A helical minibinder against a polymer-forming protein from Marivita hyalleonensis

The binder covered a long stretch of strands and connecting loops on a polymer-forming protein from Marivita hyalleonensis. This surface was rich in glycine, serine and threonine, with exposed backbone between a few aliphatic side chains and some charged residues toward one end. All structures were models, and each verdict on stronger, weaker or unchanged binding came from computation rather than experiment.

Target sequence: MMNEKIEGDCILNSDEKITGLVVGSLTIPTGVHCELNGTVTSDVIAELGATVAINGTVGGNLISSGAEVDVRGVISGKIIDKSDTMSVRVHSGAVVSGERKP

Starting binder, 94 residues: SDEKTLKELLKVLKKIYELVKKAIKEGDVSKEGIHLKKFKKSASKAIKFLIKFIKSFTDEDADKLKEKYEDIKKAKNLDELKSFLKKVIKFLEQ

Predicted starting complex, target first:
Amino acid sequence: MMNEKIEGDCILNSDEKITGLVVGSLTIPTGVHCELNGTVTSDVIAELGATVAINGTVGGNLISSGAEVDVRGVISGKIIDKSDTMSVRVHSGAVVSGERKP
Amino acid sequence: SDEKTLKELLKVLKKIYELVKKAIKEGDVSKEGIHLKKFKKSASKAIKFLIKFIKSFTDEDADKLKEKYEDIKKAKNLDELKSFLKKVIKFLEQ
């Protein structure tokens, strides 16, 4: 559980529930489950085989390489899904600024 | 550094402000309440982080920002939230 400030780009190495602040980008690697309830000021990058729940705020883009992503919070930038599996799910009530691009 | 943190959080608040403006313009009444709730949560959390980090500079500015945080929490609609967000952004830019 991460409920404090992390300054700089963060690459997870284990499952995490994030309630705090990442000043930078957040990368969720293959095989890692992340529940983002806090704020990431830049991009969230979800690698193939990651599982991500976005309930908080992404200040940049959500970039997925085929991760399983559920968006319920706020994505200020674009959702960029580099796969064609439609594994990024935008739930009712989520706020997404940009277009989804393949 | 605290300056990078403040700059990045200000950027997030500006993006939330633009999203609120877009939501008002698009006028989807069926989702207005849920969108208001999401915007308030996102903005208030960013401001809460700002209050914590501004105390490293001045208690006076942190107290002023606490008042604005309470205004955000009390916003009753998207137009009020937009107005409060604009004021917060203006305060942080000076």

Two binder helices lay along this surface, running from the target's Lys5 and Glu7, past Leu21 and Val23, over Thr41 and Thr57, to Ser76 and the loop containing Val95. Each new design was built from, and compared with, the best so far, here called the working design.

The first design carried F39L, in the second helix, where the binder's Phe39 had packed against the target's Val95. The replacement was predicted to strengthen binding, and this became the working design. Leucine kept the Val95 contact, while the binder's Leu19 now also reached Val95 and its Ser42 met the target's Val74. The smaller hydrophobic side chain probably let both helices settle more closely.

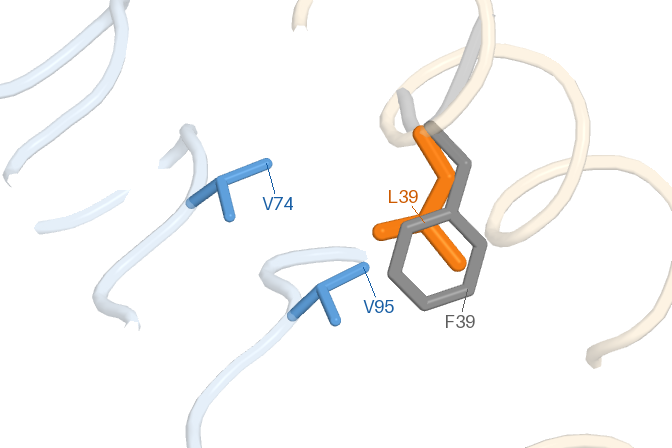
F39L beside Val74 and Val95, with the old side chain in gray, the new one in orange and target residues in blue. Throughout, dashed lines are the polar contacts of just the one model drawn; some don't hold up in repeat predictions, and the text doesn't count them.

K37S replaced a second-helix lysine that had no lasting contact with the target. Predicted affinity was essentially unchanged, and the working design stayed as it was. Serine made no contact either, as expected for a position outside the interface.

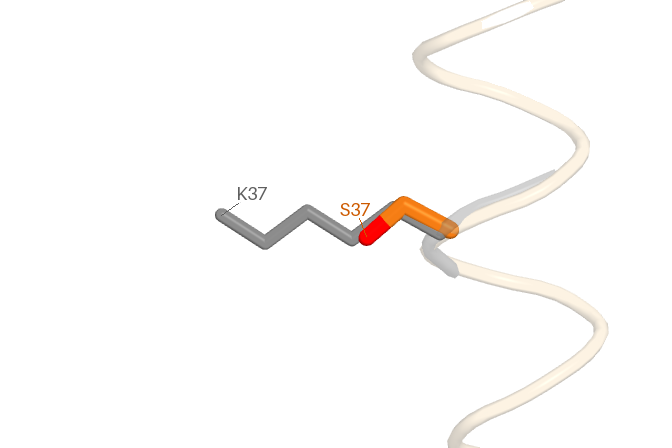
K37S, with no target residue near enough to draw.

In the first helix, K15R altered a lysine that hydrogen-bonded to the backbone of the target's Gly59 and packed against Ser76. The change was predicted to be tolerated, without benefit, and was not kept. Arginine reproduced both interactions, suggesting that either long basic side chain could supply the donor.

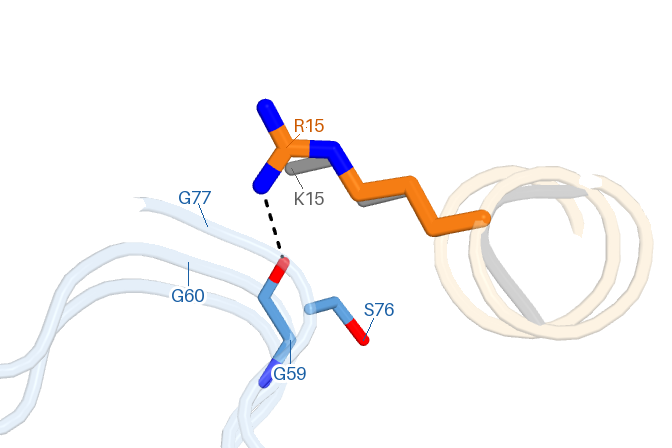
K15R with the target's Gly59, Gly60, Ser76 and Gly77.

V12N+K15L+K22G changed three first-helix residues. Val12 had rested on the target's Thr41, Lys15 had engaged Gly59 and Ser76, and Lys22 had packed on Ser97 and hydrogen-bonded to its backbone. The combination was predicted to weaken binding and was dropped. Asparagine stayed on Thr41 and bonded to its backbone, leucine kept only the Ser76 contact, and glycine touched nothing consistently. Some second-helix packing also disappeared. Either the lost lysine bonds or the new polarity at position 12 could have been responsible.

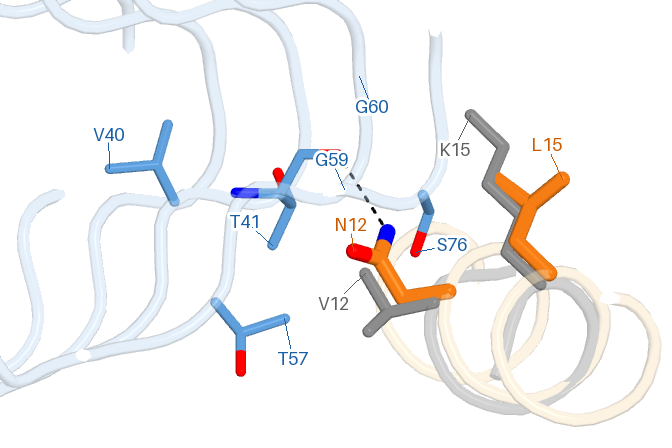
V12N and K15L near the target's Thr41, Thr57, Gly59 and Ser76.

T5D acted near the start of the first helix, where the binder's Thr5 hydrogen-bonded to the target's Lys5 and packed against Lys5 and Val23. Predicted binding held level, so threonine stayed. Aspartate formed a salt bridge with Lys5 but also sat near the like-charged Glu7, and a few second-helix contacts were lost. Attraction and repulsion may have cancelled.

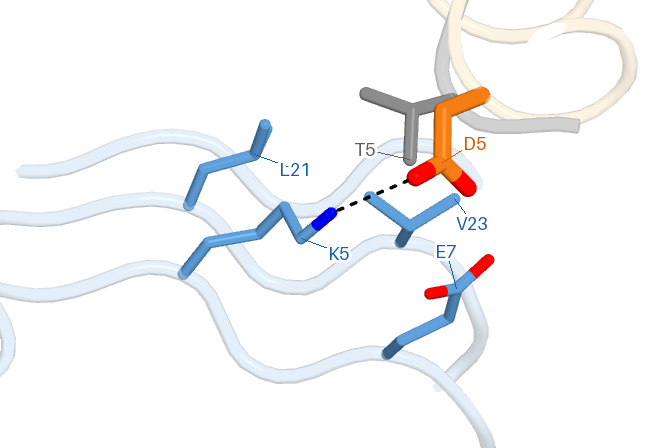
T5D among the target's Lys5, Glu7, Leu21 and Val23.

K45Y replaced a second-helix lysine that donated hydrogen bonds to the backbone of the target's Thr19 and Asn37. It was computed to be neutral and was not adopted. Tyrosine retained the Thr19 bond and lay against the target's Gly38 and Thr39, while the binder's Ser42 lost touch with Val74. Ring packing apparently made up for what was given away.

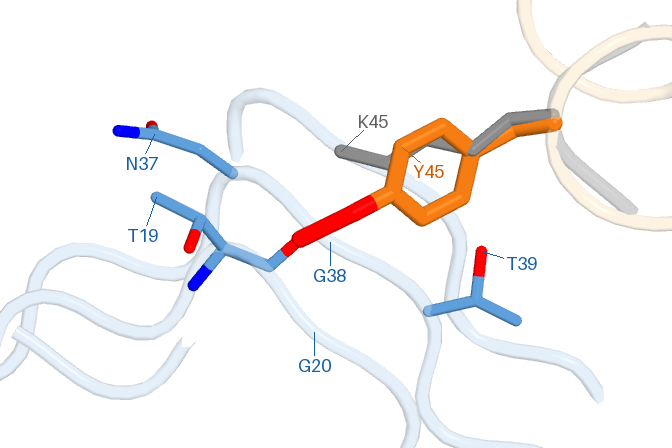
K45Y with the target's Thr19, Gly20, Asn37, Gly38 and Thr39.

V12N was then made alone, at the valine resting on the target's Thr41. Predicted affinity decreased sharply, and the design was discarded. Asparagine still packed on Thr41 and added a hydrogen bond to its backbone, so the contacts alone did not explain the loss. One likely cost was stripping water from an amide in a covered site, which a backbone bond may not have repaid. This replacement could have accounted for the earlier triple's predicted loss, although that loss was smaller.

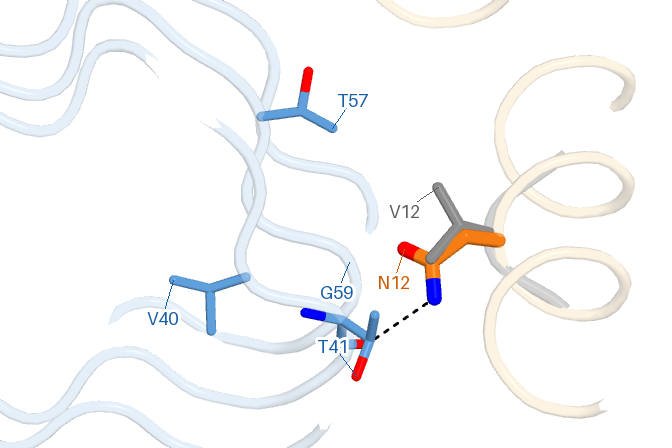
V12N near the target's Val40, Thr41, Thr57 and Gly59.

K22R changed the first-helix lysine that packed on the target's Ser97 and bonded to its backbone. The replacement was predicted to be tolerated but was not carried forward. Arginine only grazed Ser97 and Gly98, which suggested that the original hydrogen bond contributed little.

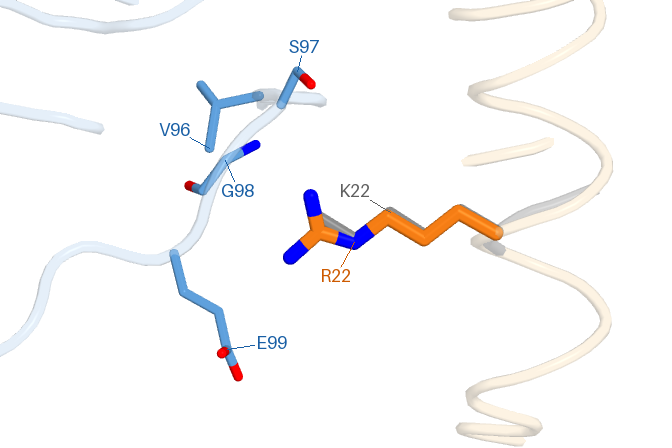
K22R alongside the target's Val96, Ser97, Gly98 and Glu99.

T5V put a nonpolar residue of similar shape in place of the threonine touching the target's Lys5 and Val23. There was no clear predicted gain or loss, and the working design stood. Valine could not hydrogen-bond and merely brushed Lys5, Glu7 and Val23. As with aspartate, the result implied that little depended on the threonine hydroxyl.

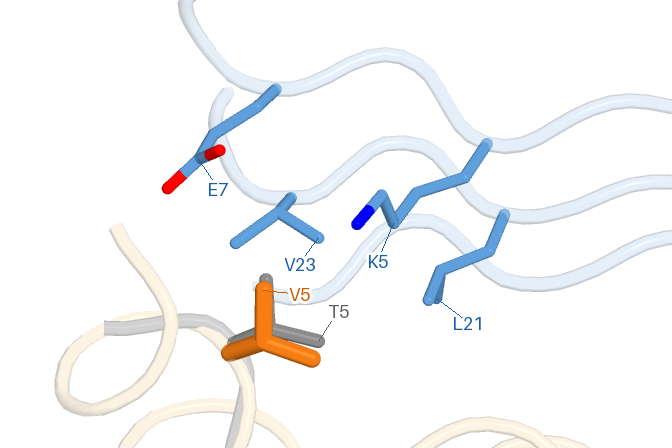
T5V with the target's Lys5, Glu7, Leu21 and Val23.

E8T+K38W+F53Q involved both helices. Glu8 had packed on the target's Val23 and Thr41 and hydrogen-bonded to Thr41, Lys38 had bonded to the Arg72 backbone and touched Val95, and Phe53 had covered Lys5 and Leu21. The set was predicted to be severely damaging and was not kept. Threonine retained only packing on Thr41, and glutamine only the Lys5 contact. Tryptophan kept the Arg72 bond but lay against Asn55, Arg72 and Gly73 instead of Val95. Reduced cover of the target's aliphatic side chains was a plausible cause, though no one replacement could be blamed.

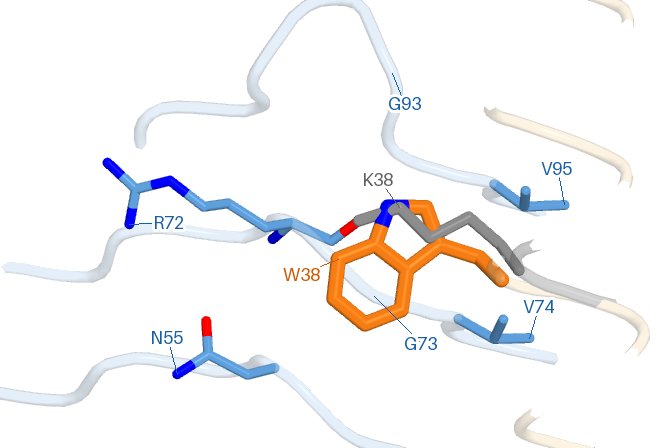
K38W near the target's Asn55, Arg72, Gly73 and Val95.

H35T shortened a second-helix residue that packed against the target's Val95. Predicted affinity stayed about the same, and histidine remained. Threonine scarcely reached Val95, and the binder's Leu19 lost that contact too. However, the binder's Lys38 gained a bond to the Gly93 backbone and Leu39 met Val74, so neighbors seemed to compensate.

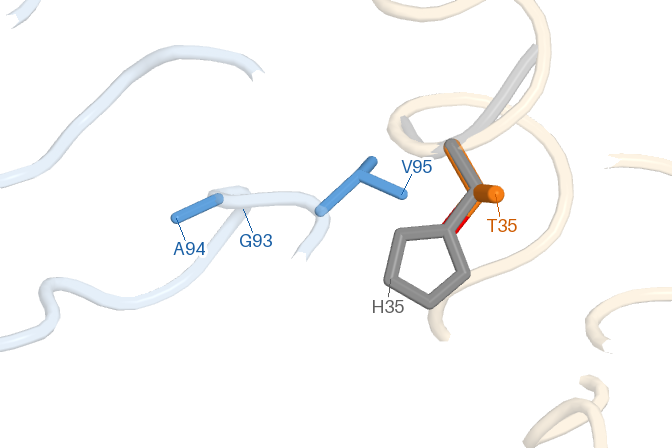
H35T beside the target's Gly93, Ala94 and Val95.

E8H+L9Y+K52Y introduced rings where Glu8 had engaged the target's Val23 and Thr41, where Leu9 had packed on Leu21, and at Lys52, a second-helix residue without a stable contact. The result was a large predicted loss, and the design was set aside. The binder could not be placed reliably, so its contacts were unknown. Crowding near Leu21 and Val23 was one possible explanation.

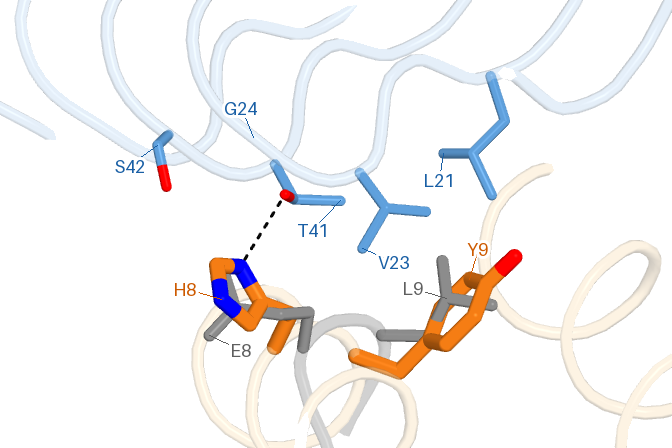
E8H and L9Y near the target's Leu21, Val23 and Thr41.

L9V+K38N+F53L reduced three side chains. Leu9 had touched the target's Leu21, Lys38 had engaged Arg72 and Val95, and Phe53 had touched Lys5 and Leu21. Together the replacements were predicted to be tolerated, and none was adopted. Valine still reached Leu21, asparagine bonded to the backbone of Arg72 and Gly93, and leucine lost steady contact. The binder's His35 gained packing on Gly93, while its Glu8 and Lys45 lost bonds to Thr41 and Thr19. In this setting, neither the Phe53 ring nor the Glu8 bond appeared essential.

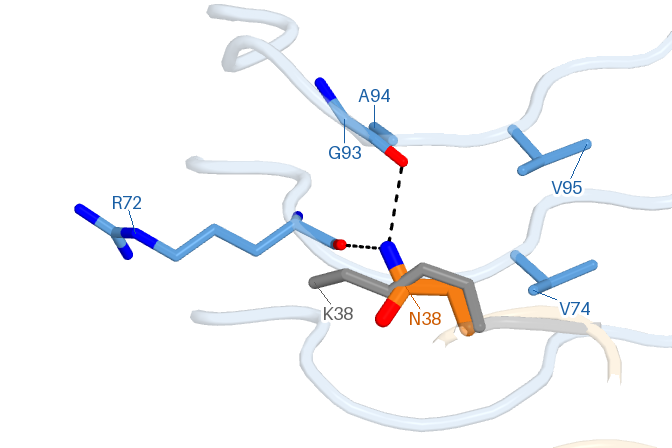
K38N with the target's Arg72, Val74, Gly93 and Val95.

V12L+I34V+L39D changed the valine on the target's Thr41, the second-helix isoleucine on Gly93 and the leucine on Val95. This was computed to be strongly unfavorable and was dropped. The binder shifted, with Leu12 now against Thr57 and Gly59, Val34 skimming Val96 and Gly98, and Asp39 without a steady partner. The binder's Leu36 moved onto Val95 as His35 left it, and the bonds from Glu8 and Lys22 disappeared. A charge facing hydrophobic Val95, extra bulk at position 12, or both may have displaced the helices.

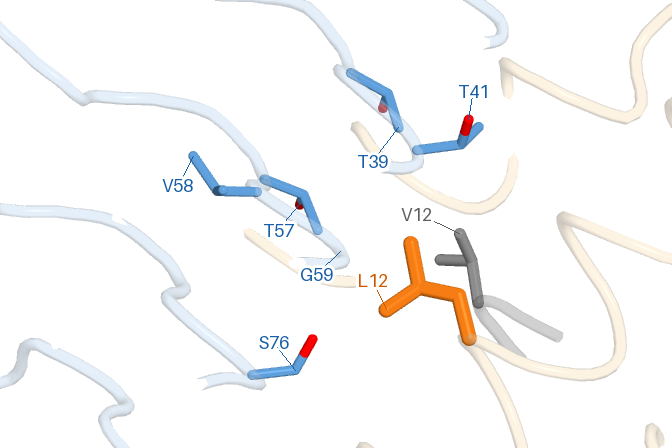
V12L near the target's Thr39, Thr41, Thr57 and Gly59.

S42K+F49M+K52V lay entirely in the second helix. Ser42 had hydrogen-bonded to the target's Thr57 and packed on Thr57 and Val74, Phe49 had covered Gly20 and Leu21, and Lys52 had no regular partner. The combination was predicted to weaken binding greatly and was not retained. No trustworthy binding arrangement emerged. Lysine may have been too long for the space serine occupied, though loss of the Phe49 ring could also have mattered.

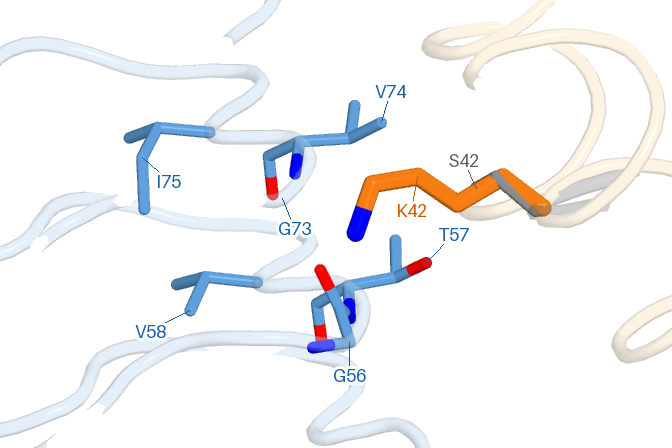
S42K laid onto the working design's pose, near the target's Thr57, Val74 and Ile75.

S1H+T5Y+I34N touched both ends of the interface. The backbone of the binder's Ser1 had bonded to the target's Glu7, Thr5 had engaged Lys5 and Val23, and Ile34 had rested on Gly93. Predicted affinity decreased, and the working design was unchanged. Histidine hardly reached Glu7, tyrosine spread over Lys5, Leu21 and Val23, and asparagine packed on Gly93 and bonded to its backbone. Other hydrogen bonds came and went, while the binder's Leu19 and Ser42 lost their packing on Val95 and Val74. Those two contacts had also been lost in neutral designs, so the cause remained unclear.

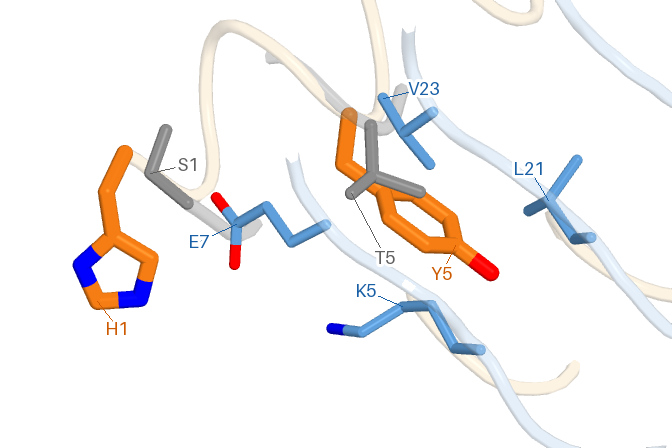
S1H and T5Y with the target's Lys5, Glu7, Leu21 and Val23.

I34R+S56T+K66R combined a change at the isoleucine on the target's Gly93 with changes at Ser56, in a binder loop, and Lys66, in the third helix, neither of which held a contact. The set was predicted to be advantageous and became the working design. Arginine 34 still packed on Gly93, and the other two remained off the interface. Elsewhere, the binder's Lys4 reached Glu7, Phe49 met the target's Thr39 and Lys52 bonded to the Asn3 backbone, while Lys45 lost its Thr19 bond. A subtle reseating may have helped, but the credit could not be assigned to one replacement.

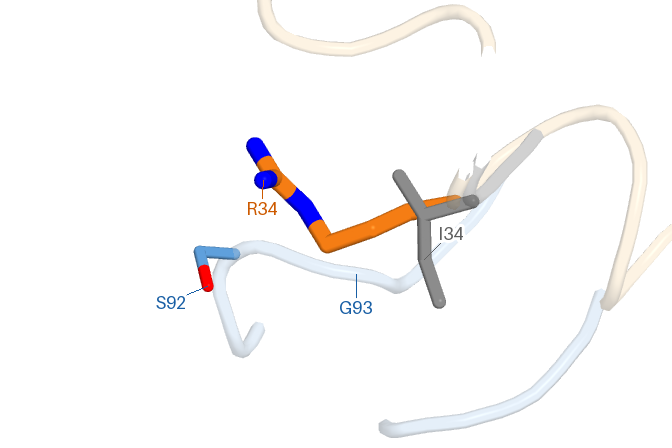
I34R beside the target's Ser92 and Gly93.

K4Y+L9V+K52H replaced the first-helix lysine lying on the target's Glu7 and Val23, the leucine on Leu21 and the lysine bonded to Asn3. It was computed to be neutral and was not taken up. Tyrosine and valine preserved the earlier packing, histidine lost the Asn3 bond, and the binder's Lys45 bonded to the Asn37 backbone. The new Lys52 bond therefore seemed dispensable, at least in this combination.

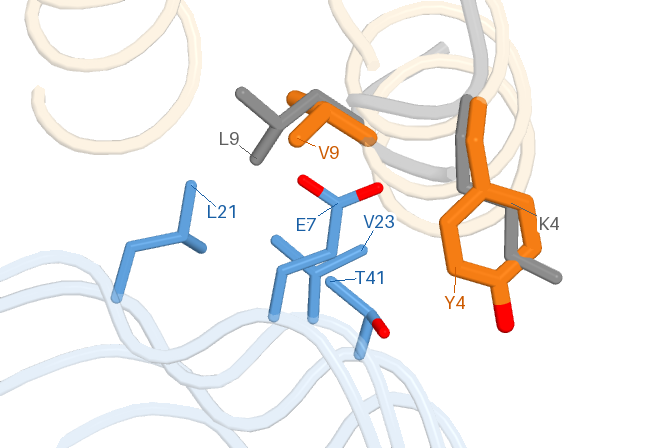
K4Y and L9V near the target's Glu7, Leu21, Val23 and Thr41.

The best design overall carried I34R+F39L+S56T+K66R. Its interface was modelled with confidence, and it was predicted to bind much more strongly than the starting binder.

Final binder: SDEKTLKELLKVLKKIYELVKKAIKEGDVSKEGRHLKKLKKSASKAIKFLIKFIKTFTDEDADKLREKYEDIKKAKNLDELKSFLKKVIKFLEQ

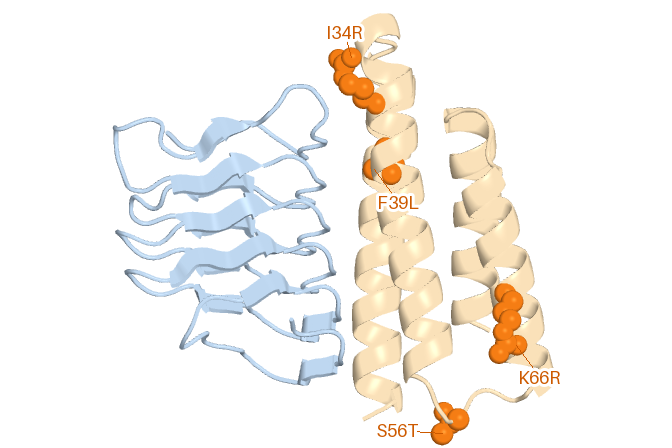
The final complex, with the target in pale blue, the binder in pale orange and the side chains that differ from the start as orange spheres.

For this target, the predictions favored compact side chains in the middle of the interface. The clearest preferences were valine over asparagine at binder position 12, against Thr41, and leucine over phenylalanine at position 39, against Val95. With less certainty, they favored a small hydrogen-bonding residue at 42 against Thr57, leucine or valine at 9 and phenylalanine at 49 over Leu21, and glutamate at 8 across Val23 and Thr41. Hydrogen-bond donors suited the exposed target backbone, with lysine or arginine at 15 and lysine or asparagine at 38. Arginine at 34 was favored only together with Thr56 and Arg66, while positions 5, 22, 35, 37 and 45 each accepted a single replacement with little predicted effect.

The predictions argued most directly against a polar amide at position 12. Extra bulk at 12 or 42, rings at 8 and 9, and an acid at 39 also looked risky, though each appeared only in combinations. An added hydrogen bond or salt bridge did not by itself ensure a predicted gain on this surface.